# Side-chain changes in a minibinder against human Hikeshi

The target was human protein Hikeshi (HIKESHI).

Target sequence: MFGCLVAGRLVQTAAQQVAEDKFVFDLPDYESINHVVVFMLGTIPFPEGMGGSVYFSYPDSNGMPVWQLLGFVTNGKPSAIFKISGLKSGEGSQHPFGAMNIVRTPSVAQIGISVELLDSMAQQTPVGNAAVSSVDSFTQFTQKMLDNFYNFASSFAVSQAQMTPSPSEMFIPANVVLKWYENFQRRLAQNPLFW

Starting binder sequence: SDREELIELAERAALQLEMALQWLADGSKEFAKYIIEHAIILLREIEELATTPEEEEIVEQAIEAAQEALQLLEQGKPDEVEEILQEAIELLEELIQ

Here is the predicted structure of the unmutated complex.
């Protein structure tokens, strides 16, 4: 149904379904997360006239959950990037999860997705700091990732005269992609905002 | 006070119209129509709170702009909607001042 992606972590595709129309992903170590991507898996669309409201939940200073509306996903826009770093001390929103029996570790944040009528969704306003242009944020993330990969791979480039009998070709050592992946993942673990 | 409530509703309506513009730019006309419809509901509430002729004229013009935007979307003419919605947002900013 849905996927949830945080840079430097494995994609989550097995949401906890807490109701027929409600899905939850756990986000451990949420204080280190700046952006989250929510997207629809597979080819099964929302029913006509419906979409998904996306919420972020974290415990407040008293340990009580605070839910904030991040935004929406629809058949016309089936993926979105949300900035959550500014929300961790923010104001809560009205939300559909408060009366639900949701199993959760008190120190773990959550992404909640509620399948709702577009008419109901249109009455809601996402929190101001969560609204990230998907084009701008996706473009920035993609550009930074491409720049990082190019700079890293370029540092291992050698002339063809050094590598093989085909002197007109440039070669990259086979392990460059793995080294890039390990370095990128380590940098994200140290500073999720490095990008 | 009635003035404070009017300003709060005007701020909410302006945010709704800005959200509609964003969804139109992303190519989701269906959701944008629902957002504009709910903005009109907020504008009708502002109309009920208006106490001066200036306030009444401003909100009436904003309602007409939002209704025209809906008609243009129904006619498949989304390119003309952006300027009309921006005019409605500017009218609401006048109410807030």
């Amino acid at each position: 149904m849905f996927g949830c992606l945080v840079a430097g972590r494995l994609v989550q595709t097995a949401a906890q379904q807490v109701a027929e129309d409600k899905f939850v992903f756990d986000l451990p170590d949420y204080e280190s997360i700046n952006h989250v991507v929510v997207f629809m898996l597979g080819t099964i669309p929302f029913p006509e006239g419906m979409g998904g409201s996306v919420y972020f939940s974290y415990p407040d200073s008293n340990g009580m959950p605070v839910w904030q509306l991040l935004g929406f996903v629809t058949n016309g826009k089936p993926s979105a990037i949300f900035k959550i770093s500014g929300l961790k001390s923010g104001e809560g929103s009205q939300h559909p999860f408060g009366a639900m029996n949701i199993v959760r570790t008190p120190s773990v944040a959550q992404i909640g997705i509620s399948v709702e009528l577009l008419d109901s969704m249109a009455q809601q306003t996402p929190v101001g700091n969560a609204a990230v242009s998907s084009v701008d944020s996706f473009t920035q993330f993609t550009q930074k990732m491409l720049d990082n990969f190019y700079n890293f791979a370029s540092s291992f480039a050698v002339s063809q005269a050094q590598m093989t009998p085909s002197p007109s070709e440039m070669f990259i050592p086979a392990n460059v992609v793995l080294k890039w992946y390990e370095n990128f993942q380590r940098r994200l673990a140290q500073n999720p905002l490095f990008w | 006070s009635d003035r404070e409530e009017l300003i709060e509703l005007a701020e909410r309506a302006a945010l709704q119209l800005e959200m509609a513009l964003q969804w139109l730019a992303d190519g989701s006309k269906e959701f944008a129509k629902y957002i504009i419809e709910h903005a009109i509901i907020l504008l009708r509430e502002i109309e009920e709170l208006a106490t001066t002729p200036e306030e009444e004229e401003i909100v009436e013009q904003a309602i007409e702009a939002a209704q025209e935007a809906l008609q243009l979307l129904e006619q498949g003419k989304p390119d003309e909607v952006e300027e009309i919605l921006q005019e409605a947002i500017e009218l609401l900013e006048e109410l807030i001042q």

All structures were computer models, and the effects on binding were predicted from them rather than measured.

## Helix contacts around target residues 118–125

The first design carried Q16H, in helix 1 of the binder, where Q16 had hydrogen-bonded to the backbone of target A122. The change was predicted to have little effect on affinity, and the starting design remained the current lead. H16 made the same bond, which suggests that one polar side chain simply stood in for another.

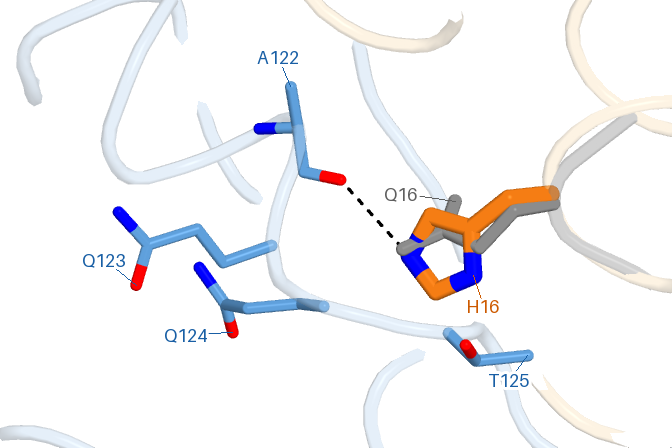
Q16H beside target A122, Q123, Q124 and T125, with the old side chain gray, the new one orange and target residues blue. Only one of the repeated predictions is pictured each time, with dashes for its possible hydrogen bonds; the discussion ignores those that don't recur across predictions.

H38M replaced a helix 2 histidine that hydrogen-bonded to both the side chain and backbone of target D119 and lay against A122 and Q123. Predicted affinity was severely compromised, and the change was dropped. The binder could no longer be placed reliably, possibly because methionine lacks a polar group suited to this site.

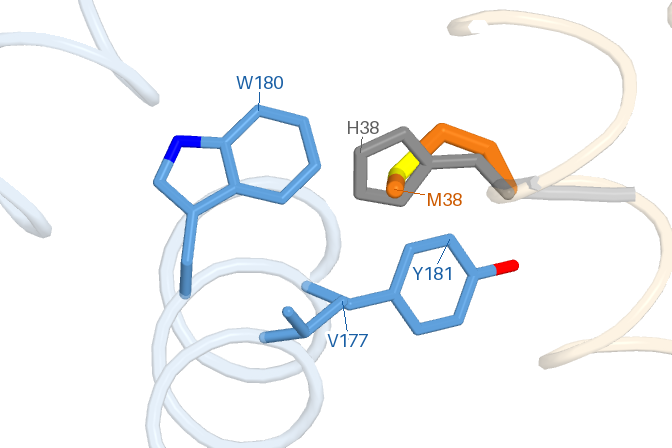
H38M, with the old binder overlaid on the new pose and target V177, W180 and Y181 drawn.

Q16K put lysine in place of the glutamine bonded to the backbone of target A122. The modelled grip on the target tightened, and this design became the current lead. K16 bonded to the backbones of both target A122 and Q124, probably because its long side chain brought an ammonium group within reach of several carbonyl oxygens.

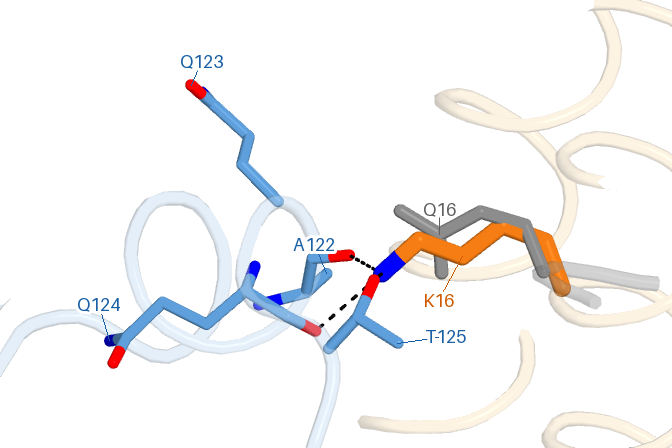
Q16K beside target A122, Q123, Q124 and T125.

Y34W enlarged a helix 2 ring that rested on target L118 and D119. Under this change the interface was expected to become far weaker, so Y34 was kept. No dependable binding arrangement emerged; the bulkier indole may not have fitted the space that tyrosine occupied.

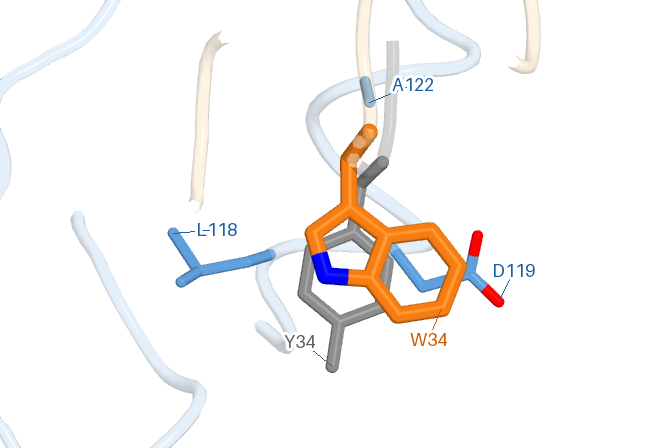
Y34W with target L118, D119 and A122.

E30M removed a helix 2 glutamate that leaned on target L118. Computed binding came out weaker than for the current lead, and the change was not adopted. M30 only grazed L118, and although binder K16 gained contact with target Q123, binder S28 lost its hydrogen bond to target T74. The losses may have outweighed the gain.

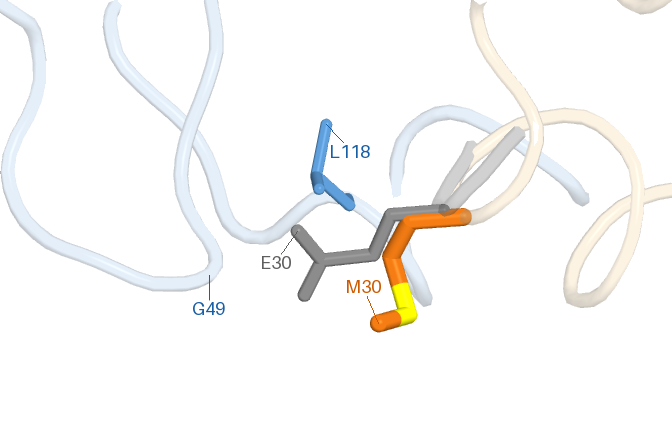
E30M near target G49 and L118.

K16L substituted leucine for the lysine bonded to the backbones of target A122 and Q124. Predicted binding dropped sharply, and K16 stayed. The model found no trustworthy placement, consistent with leucine's inability to make side-chain hydrogen bonds.

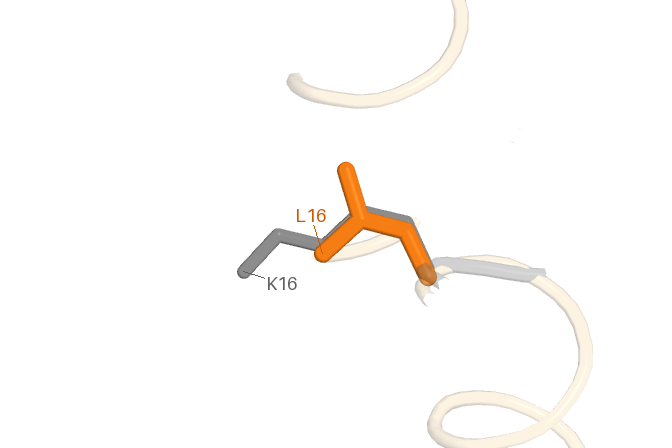
K16L, with the old binder overlaid on the new pose and no target residue near enough to draw.

## The binder loop facing target T74

S28D changed a loop serine that hydrogen-bonded to target T74 and touched G76. It registered as a predicted gain in affinity and joined K16 in the current lead. D28 had the same two partners, so the contacts alone did not explain the gain, though a carboxylate may accept a stronger hydrogen bond from threonine.

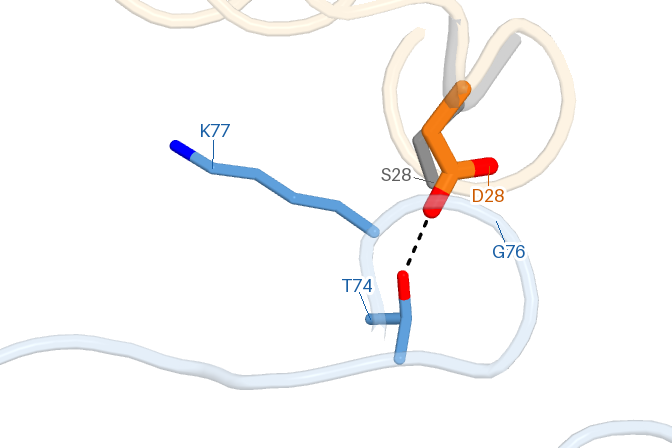
S28D with target T74, G76 and K77.

## Helix 2 along target L118, D119 and Q123

H38Y replaced the histidine that, in the current lead, lay against target Q123. Predicted affinity improved, and the change was carried forward. Y38 also rested on Q123. With no new partner the cause was unclear, but the larger ring may have covered that surface better.

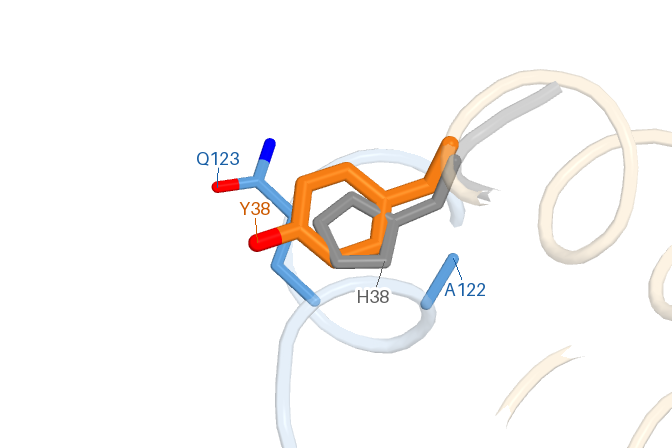
H38Y beside target A122 and Q123.

Y38W exchanged that tyrosine, with its contact to target Q123, for tryptophan. The modelled grip loosened, and Y38 was retained. W38 nevertheless touched target A122 and Q123 and hydrogen-bonded to the side chain and backbone of D119, while binder K16 and M19 also gained contacts. Binder E37 came close to the like-charged target D119, a possible cost, but the contacts gave no clear account of the decline.

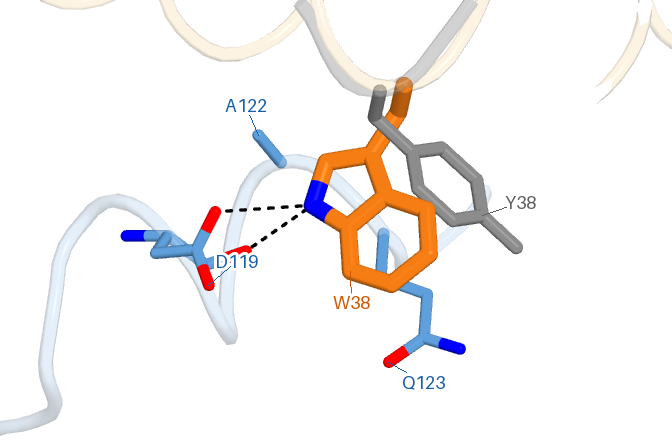
Y38W with target D119, A122 and Q123.

Y38K put a flexible, positive side chain where the ring had met target Q123. The interface was predicted to become neither stronger nor weaker, and the current lead stood. K38 lay along target D119, A122 and Q123 and formed a salt bridge with D119. Binder E37 again approached target D119, and binder D26 neared target D136. The salt bridge, which tryptophan could not offer, may have offset these repulsions.

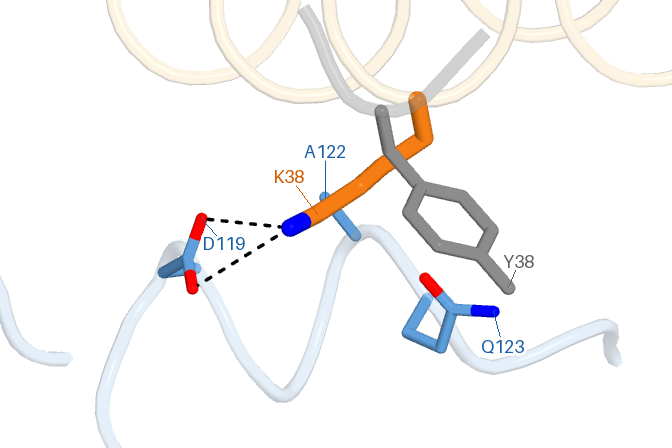
Y38K with target D119, A122 and Q123.

E30V placed a short, branched residue where glutamate had contacted target L118. Computed binding came out slightly stronger, and this design became the current lead. V30 scarcely reached L118, so better packing there was an unlikely cause. Removing an acid near target E48 may have helped, but methionine had also done that and fared worse, suggesting that compactness mattered too.

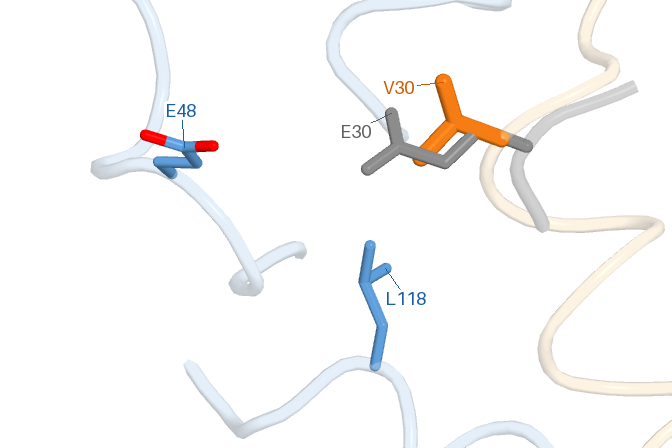
E30V near target E48 and L118.

## The target backbone at A122 and the surface around F72

K16M replaced the helix 1 lysine, which now hydrogen-bonded to target T125 as well as the backbones of A122 and Q124. Predicted binding fell steeply, and lysine was kept. As with leucine, the binder's position became uncertain. Methionine is long and flexible like lysine, so the missing polar tip was the likely cause.

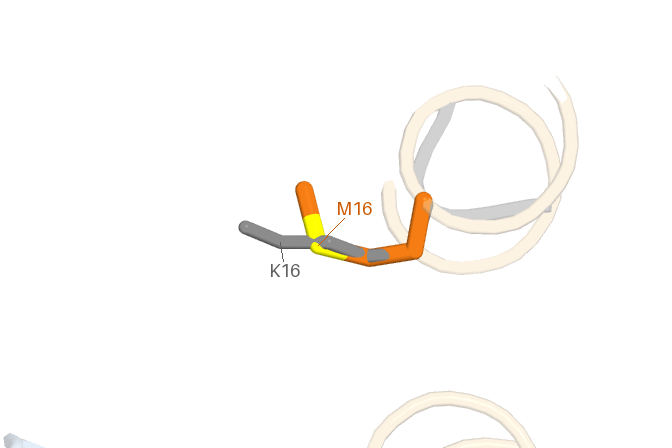
K16M, with the old binder overlaid on the new pose and no target residue near enough to draw.

W23F shrank a helix 1 aromatic residue that covered target F72, T74 and K77. The change was predicted to be roughly neutral for affinity, and W23 remained. F23 kept F72 and K77 but lost T74, and binder D26 lost a hydrogen bond to target S134. The smaller ring apparently supplied the packing that mattered most.

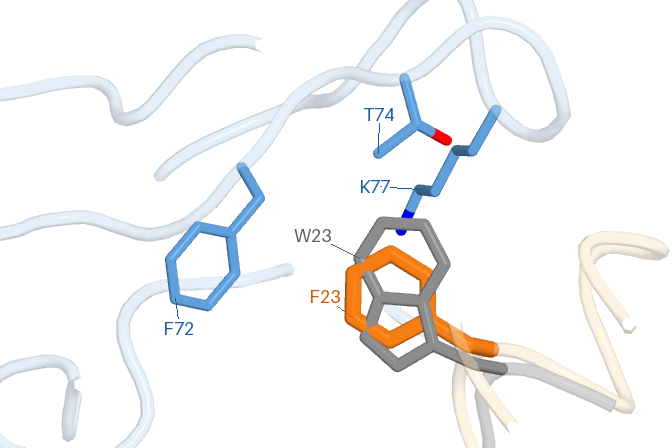
W23F against target F72, T74 and K77.

F31Y added a hydroxyl to a helix 2 ring nestled among target F72, T74, L118, M121 and A122. Predicted affinity was compromised, and the change was not kept. Y31 hydrogen-bonded to the backbones of target M121 and A122 but lost F72. Binder I35 also parted from target A122, and binder E37 approached target D119. Accommodating the hydroxyl probably cost more in nonpolar packing than the new bonds returned.

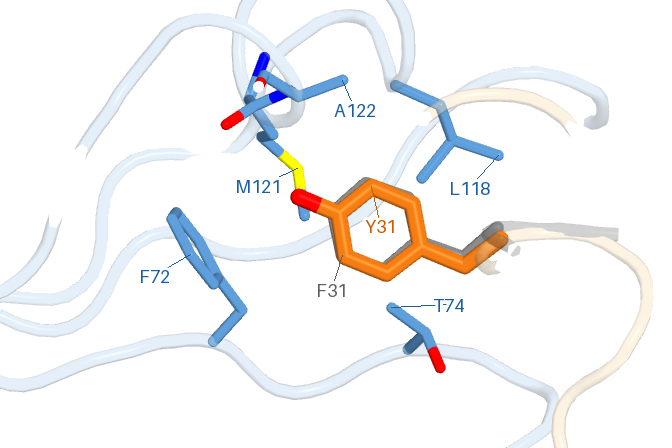
F31Y among target F72, T74, L118, M121 and A122.

## The whole interface

The best design combined Q16K, S28D, E30V and H38Y. Its interface was modelled with confidence, and its predicted binding was far better than that of the starting design.

Final binder sequence: SDREELIELAERAALKLEMALQWLADGDKVFAKYIIEYAIILLREIEELATTPEEEEIVEQAIEAAQEALQLLEQGKPDEVEEILQEAIELLEELIQ

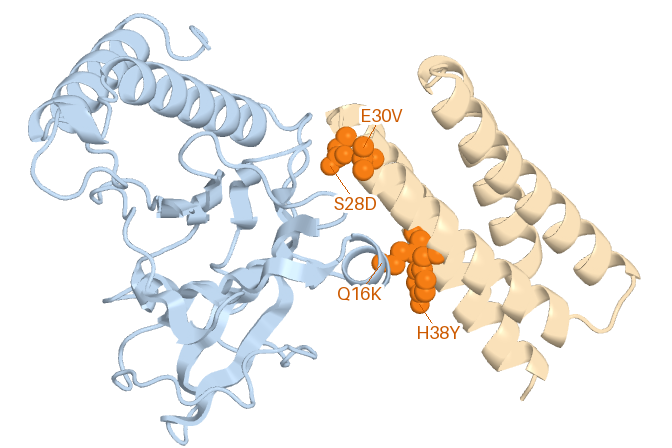
The final complex, with the target pale blue, the binder pale orange and side chains that differ from the start as orange spheres.

The predictions favored a binder with a largely aromatic core: M19, W23 and F31 against target F72, and F31, Y34 and I35 along the target helix at L118–A122. Binder position 23 tolerated phenylalanine, whereas a hydroxyl on F31 and tryptophan at 34 were disfavored. M19 and I35 were not varied, nor was D26, which formed a salt bridge with target K77.

Around that core, the predictions favored a hydrogen-bond donor at binder position 16, with lysine the best tried, along with aspartate at 28 and, slightly, valine at 30. Position 38 did best with tyrosine or lysine, both of which combine reach with a polar tip, and less well with histidine or tryptophan. The predictions argued against methionine at 30, and strongly against leucine or methionine at 16 and methionine at 38, where this target appears to need polar partners.